The target was a DUF3426 domain-containing protein from Bacteroidota, possibly a single domain of it. Its site comprised a hydrophobic helical stretch near the N-terminus and a neighboring group of strands and loops. Every structure and binding effect described here was computed, and none was measured in an experiment.

Target sequence: MRSVIFGLVLCLCTLGFTQDKSYVSYFTTLNYGDTFTQGELQVVFVKLVNDSRCPKSVSCIRAGEAIIEVDIYIRGEFVETRELVFPAEGTLSEKNNLMFNNDDIRLVGIALNPYPEAPGQLSESDYSLEIKIN

Starting binder, 69 residues: DELIMMIKMLRKRLRRAKKQKRFVKEILENNKGQSEENRKMAKKDIKKYEIEIYIIEILIYILEELLAQ

Predicted complex (target, then binder):
Amino acid sequence: MRSVIFGLVLCLCTLGFTQDKSYVSYFTTLNYGDTFTQGELQVVFVKLVNDSRCPKSVSCIRAGEAIIEVDIYIRGEFVETRELVFPAEGTLSEKNNLMFNNDDIRLVGIALNPYPEAPGQLSESDYSLEIKIN
Amino acid sequence: DELIMMIKMLRKRLRRAKKQKRFVKEILENNKGQSEENRKMAKKDIKKYEIEIYIIEILIYILEELLAQ
């Protein structure tokens, strides 16, 4: 009986040794008009507010930024609309682009694609939001 | 005494493993915009949790049989 119990404790220790809080980051793309769904959470990419990022084909005085809106639902009920901001230059602030965060999931808008090549090139339906999921 | 504590710890780990498996599985099922590399990584993680769940369930069964003696 003691030997069996020691064997079981050793198995528990091996299971415990690899216990990392595995918030491995997963990434997904959310096209304009599409819904991201996880558990009771739904997020919809509803609007391109503005894209003033300097197109690759021209020189601009300011680098610019893109702004979108997402709608957040919990259990199918609307909660809020959030603005996400994507500067053309500099470091994206994950704090400012946090869409949802609780004990179960963290959702951050990390990029808006594509980057404009020429002025007036893109329409609202051409955009996709890149999401980091933890 | 010690068996009860071990079973309690294993049940806590079991709940966490099942929760993490469900989390990753939902990412694959509900969201189509993942890269093939991301999908492979997610499937690998699901298999890892399936193995962990299976082992923990066996251990709990063994410990509960010992406790019933």
């Amino acid at each position: 009986m003691r030997s069996v119990i020691f064997g079981l404790v050793l198995c528990l220790c091996t299971l415990g040794f690899t216990q990392d809080k595995s918030y491995v980051s997963y990434f997904t793309t959310l096209n304009y008009g599409d819904t991201f769904t996880q558990g009771e959470l739904q997020v919809v990419f509803v609007k391109l507010v503005n894209d003033s990022r300097c197109p690759k084909s021209v020189s601009c005085i300011r680098a610019g930024e893109a702004i979108i809106e997402v709608d957040i639902y919990i259990r199918g009920e609307f909660v809020e609309t959030r603005e996400l901001v994507f500067p053309a230059e500099g470091t994206l602030s994950e704090k400012n682009n946090l869409m949802f965060n609780n004990d179960d999931i963290r959702l951050v808008g990390i990029a808006l694609n594509p980057y404009p090549e020429a002025p007036g090139q893109l329409s609202e339906s051409d955009y996709s939001l890149e999401i980091k999921i933890n | 005494d010690e068996l009860i504590m071990m079973i309690k710890m294993l049940r806590k780990r079991l709940r966490r493993a099942k929760k993490q498996k469900r989390f990753v599985k939902e990412i694959l099922e509900n969201n189509k915009g993942q890269s093939e590399e991301n999908r492979k990584m997610a499937k690998k993680d699901i298999k890892k949790y399936e193995i962990e769940i299976y082992i923990i369930e066996i251990l709990i069964y063994i410990l509960e049989e010992l406790l019933a003696q």

This minibinder had two helices joined by a loop. Its ends lay against the target's L8, V9 and L12, while the loop and adjoining helical turns met the target's Y26 to T29 and F36 to G39. Each step mutated the working design, the best binder so far, and was compared with it.

The first step, R13→K/K19→E, was predicted to weaken binding greatly. In the binder's first helix, R13 had hydrogen-bonded to the target's Q19 and L15 backbone, and K19 had formed a salt bridge with the target's D104. The mutant could not be placed reliably. Charge reversal opposite D104 was a plausible cause, although the two mutations were not tested separately.

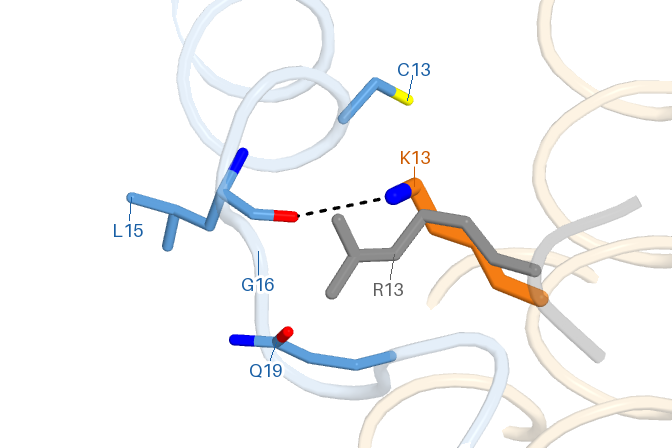
R13→K near the target's L15 and Q19, with the old side chain gray, the new one orange and target residues blue, as in all close-ups. Here and below, any dashes link polar atoms that lie close in one sampled model; the text goes by what most predictions agree on, which may be fewer bonds.

I27→M/L66→G left predicted binding about the same. Near the end of the first helix, methionine kept isoleucine's packing against the target's Y26 and I133 and its backbone hydrogen bond to the target's Q38. L66, in the second helix, had only grazed the target, so glycine presumably had little to lose. Neither mutation was kept.

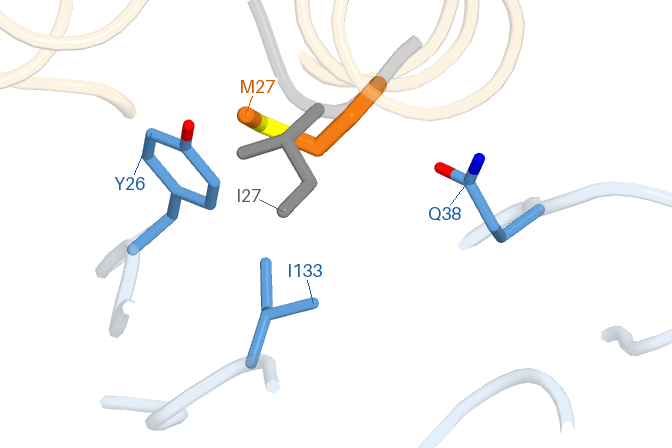
I27→M beside the target's Y26, Q38 and I133.

With Q20→E/E36→K, predicted binding was again essentially unchanged. In the first helix, Q20 had brushed the target's S22, whereas glutamate lay against the target's K21, though without a salt bridge. Binder position 36 made no lasting contact with either charge. The pair was set aside.

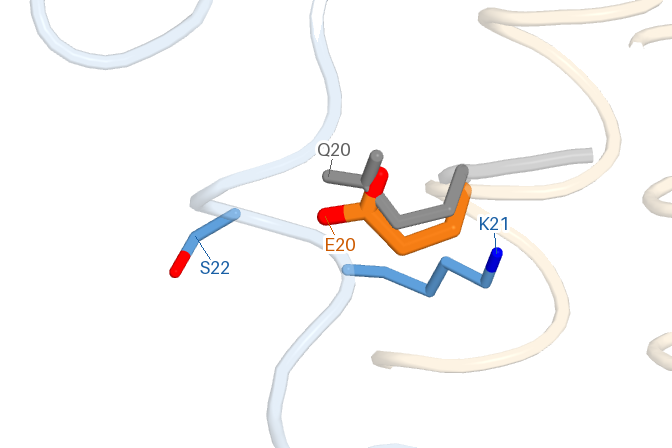
Q20→E near the target's K21 and S22.

L3→M/M9→R made no appreciable difference to predicted binding. At the start of the first helix, M3 reached the target's F6, which leucine had not, while R9 gave up methionine's faint contact with the target's L12. These peripheral changes may have been minor or offsetting, and were not retained.

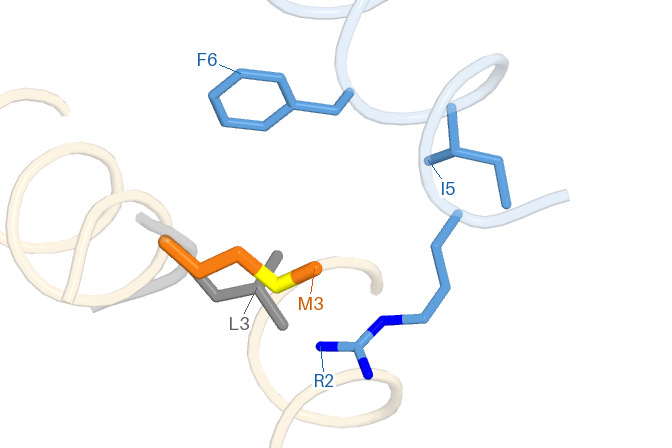
L3→M by the target's R2, I5 and F6.

V24→Y/N38→A was predicted to weaken binding sharply and was dropped. The binder's V24 and N38, one on each helix, had both packed against the target's Y26, and N38 had hydrogen-bonded to the target's F27 backbone. No dependable complex emerged. Tyrosine may have crowded the site, and alanine lacks a hydrogen-bonding side chain, so either could have been responsible.

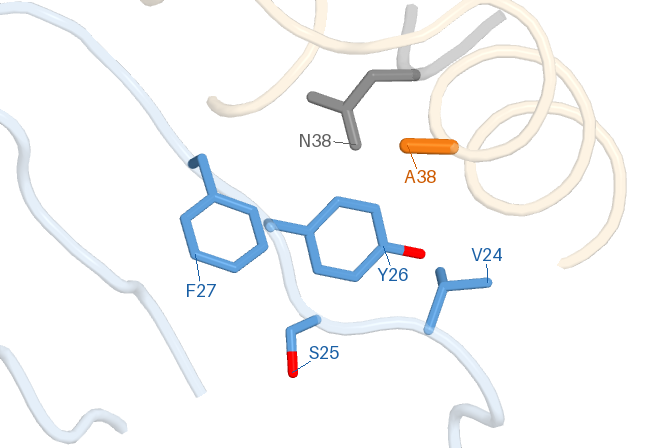
N38→A beside the target's Y26 and F27.

On its own, N38→W was predicted to weaken binding severely, and it too was discarded. The model again found no convincing placement. A large, rigid indole probably could not fit where the small amide had met the target's Y26 and F27.

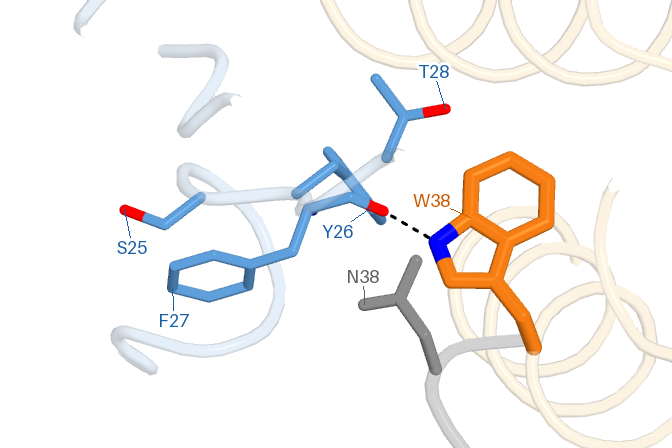
N38→W along the target's S25 to T28.

G33→N/L63→W was predicted to weaken binding. In the binder's loop, N33 kept glycine's backbone hydrogen bond with the target's T29 and added packing there. On the second helix, W63 met the target's I5 and V9 instead of L8. Elsewhere, hydrogen bonds from the binder's I27 to the target's Q38 and from the binder's N31 to the target's T37 disappeared. Those losses may have outweighed the new packing, and the pair was rejected.

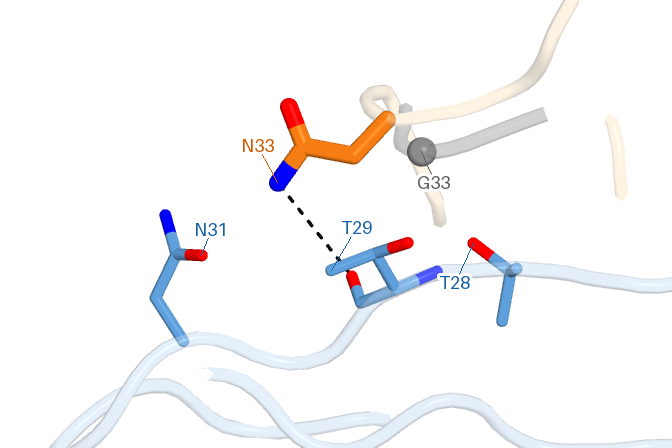
G33→N near the target's T28 and T29.

For I27→G/N38→T, the model predicted much weaker binding, and the working design stood. Glycine removed the side chain that had packed against the target's Y26 and I133, while threonine replaced the amide beside the target's F27 with a shorter, branched group. With no trustworthy structure, the damage could not be divided between them.

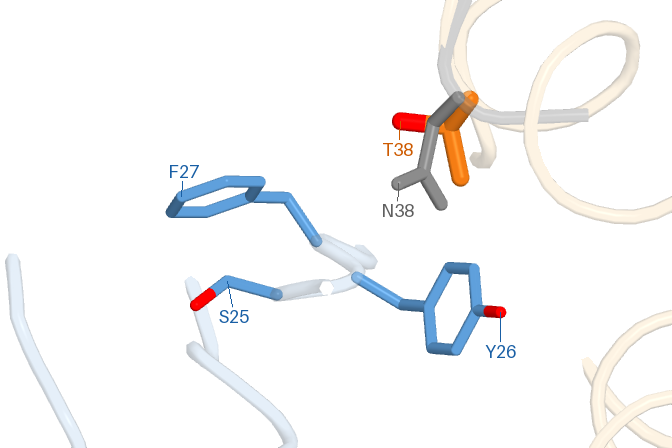
N38→T beside the target's S25, Y26 and F27.

R13→P/K48→M was predicted to strengthen binding and became the working design. Proline lost arginine's contacts with the target's L15 and Q19. On the second helix, M48 just reached the target's K21, where lysine had made no stable contact, and the binder's N38 gained packing against the target's F27. These contacts hardly explained the gain, particularly since proline usually disrupts helices. R13 was evidently dispensable here, which cast more suspicion on the earlier K19→E.

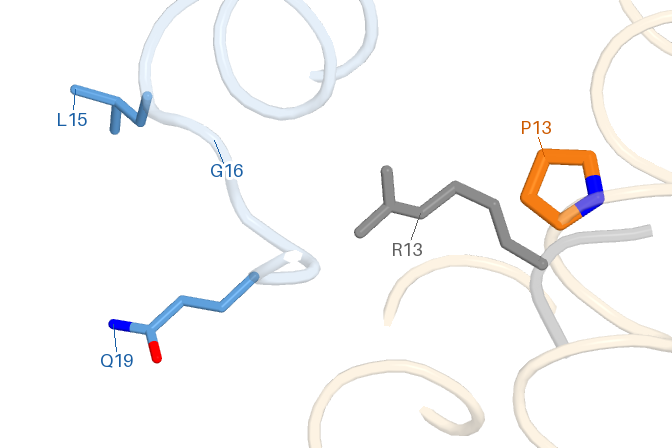
R13→P near the target's L15, G16 and Q19.

D45→W was predicted to weaken binding and was not adopted. From the second helix, aspartate had hydrogen-bonded to the target's Y26; tryptophan instead packed against the target's V24. A carboxylate is a good partner for a tyrosine hydroxyl, and the added hydrophobic contact apparently did not compensate for its loss.

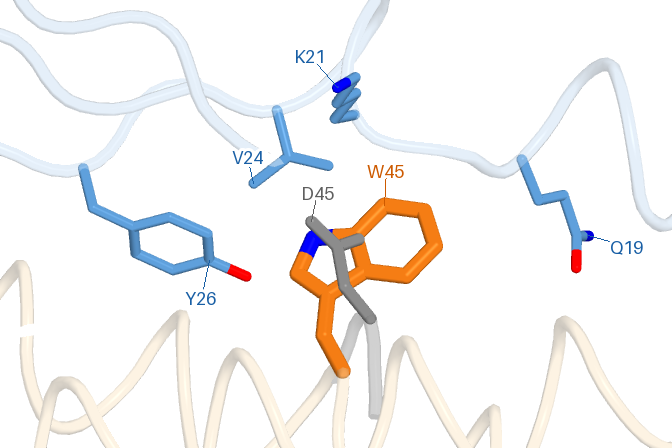
D45→W near the target's V24 and Y26.

Weaker binding was also predicted for I27→V, so isoleucine stayed. Valine still touched the target's Y26 and I133, but the backbone hydrogen bond to the target's Q38 was gone. Since methionine had preserved that bond, a side chain longer than valine may have helped seat this end of the helix.

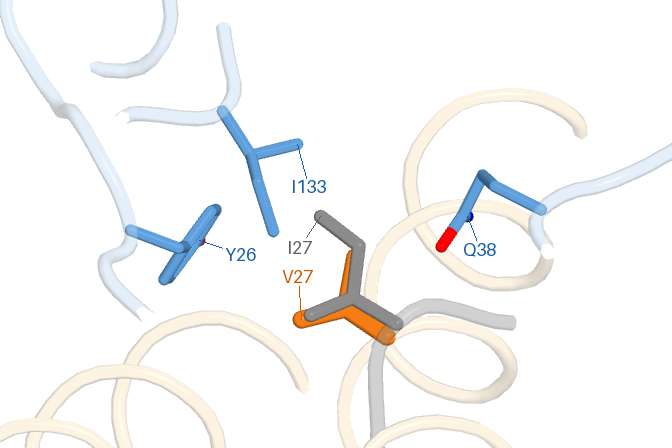
I27→V among the target's Y26, Q38 and I133.

E52→M had no clear effect on predicted binding and was passed over. Midway along the second helix, glutamate had rested against the target's F17, while methionine made no persistent contact. The binder's R16 gained a salt bridge with the target's D20. Hydrophobicity alone seemed insufficient at position 52.

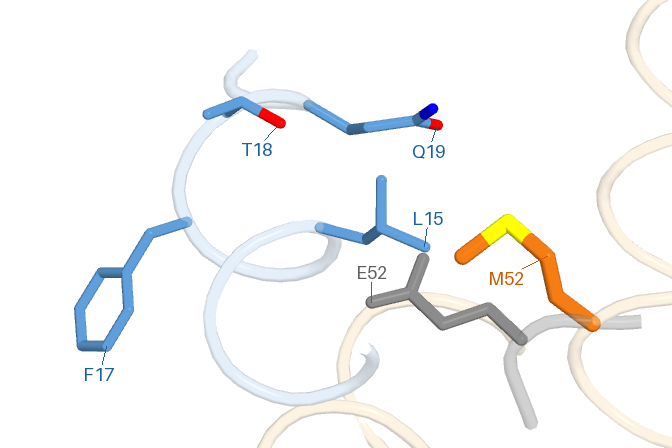
E52→M near the target's L15, F17 and T18.

A42→F was predicted to weaken binding substantially and was abandoned. Like alanine, phenylalanine packed against the target's Y26 from the second helix. However, the binder's I27 lost contact with that tyrosine, its G33 lost the backbone hydrogen bond with the target's T29, and its N38 no longer packed against the target's F27. The ring probably wedged apart a closely fitted region.

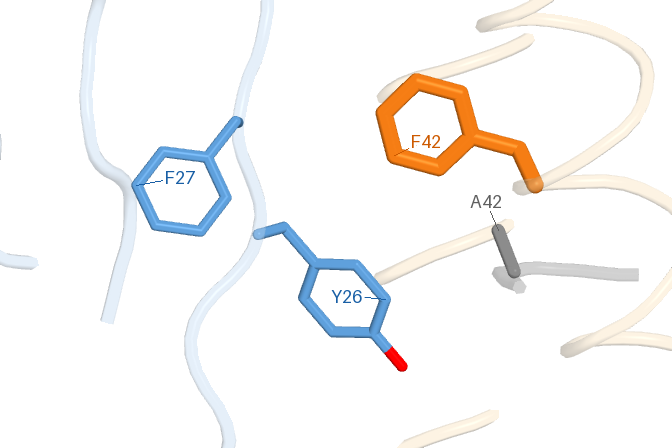
A42→F against the target's Y26 and F27.

The next step, N38→Q, was predicted to strengthen binding and was carried forward. Glutamine still packed against the target's F27 but lacked asparagine's hydrogen bond to its backbone, and the binder's M41 lost contact with the target's Y26. The contacts therefore did not account for the improvement. Taken with the earlier variants, the result suggested that a slender amide suited this position, without that particular hydrogen bond being required.

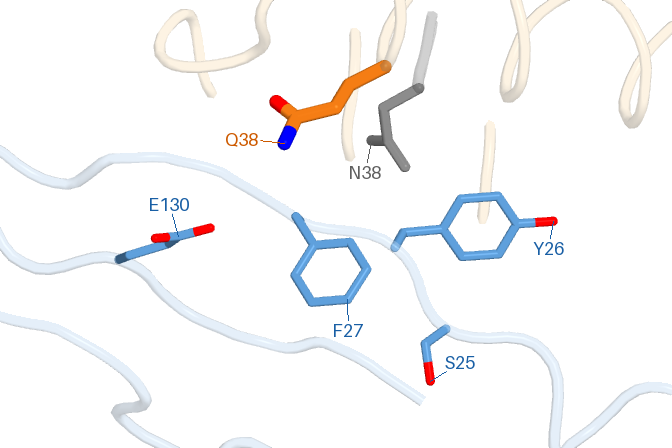
N38→Q near the target's Y26, F27 and E130.

Predicted binding held roughly level with I55→W, which was not kept. Isoleucine in the second helix had packed against the target's F17, but tryptophan found no regular partner. The binder's L10 and L63 also lost contacts with the target's V9 and I5, respectively, suggesting that these interactions contributed little.

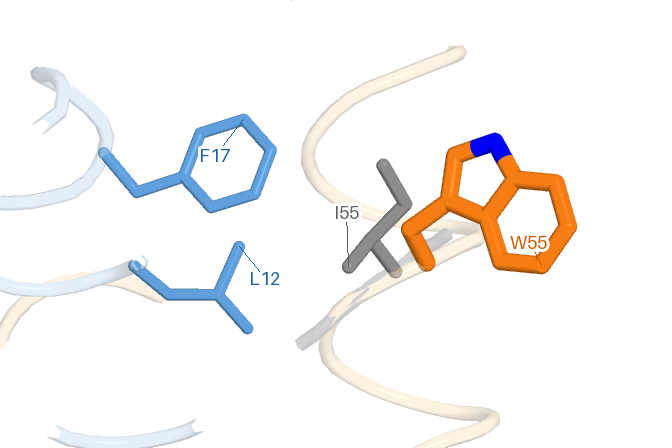
I55→W near the target's L12 and F17.

I27→L/E52→F was predicted to strengthen binding, and both mutations entered the working design. Leucine retained isoleucine's contacts, including the backbone hydrogen bond, and added packing against the target's F36 and Q38. Where glutamate had touched only the target's F17, phenylalanine met L12, L15, F17 and T18. Although a few contacts elsewhere were lost, both side chains appeared to cover hydrophobic surfaces more fully. Their individual contributions remained unresolved.

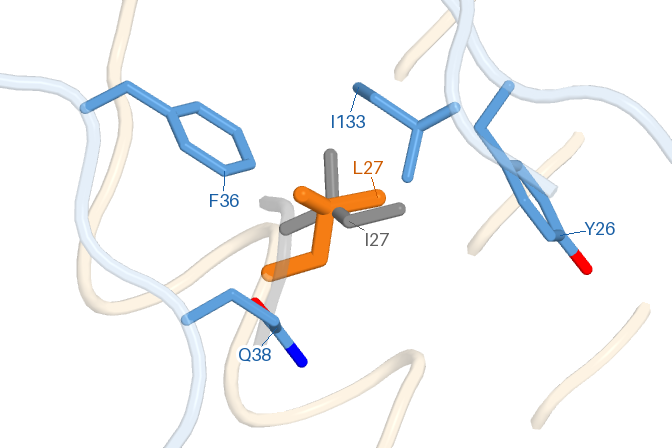
I27→L among the target's Y26, F36, Q38 and I133.

The best design overall thus carried R13→P/I27→L/N38→Q/E52→F/K48→M. It was predicted to bind far more strongly than the starting binder, with a confidently modelled interface.

Final binder sequence: DELIMMIKMLRKPLRRAKKQKRFVKELLENNKGQSEEQRKMAKKDIKMYEIFIYIIEILIYILEELLAQ

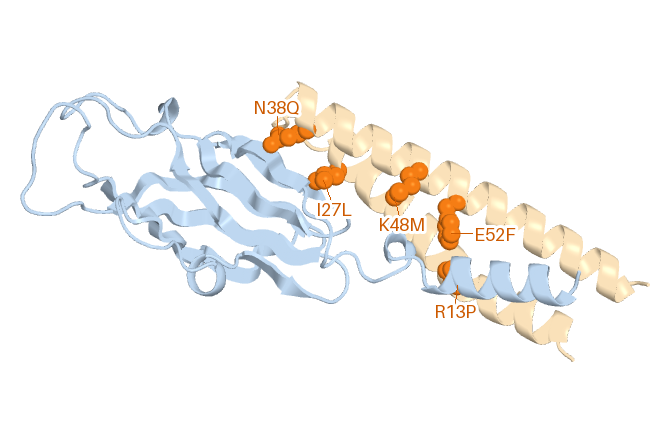
The whole final complex, with the target pale blue, the binder pale orange and side chains that differ from the start shown as orange spheres.

Taken together, the predictions favored a close fit around the target's Y26: a hydrophobic side chain longer than valine at binder position 27, a small one at 42, and aspartate at 45 to hydrogen-bond with the tyrosine. Glutamine was preferred at binder position 38, although it held no clear contact in the final model. The best design also retained the binder's V24 against the target's Y26, its F23 against the target's I105 and I133, and loop hydrogen bonds to the target's T28, T29 and T37.

Toward the target's helical stretch, the favored binder placed F52 against L12, L15, F17 and T18, with M48 beside F17 and P13 against C13 and T18, although each was introduced as part of a pair. Its K19 remained opposite the target's D104. The predictions argued against large aromatics at binder positions 38, 42 and 45 and against shortening position 27. Less certainly, because they were tested only in pairs, they also disfavored a negative charge at 19, tyrosine at 24, asparagine at 33, alanine or threonine at 38 and tryptophan at 63.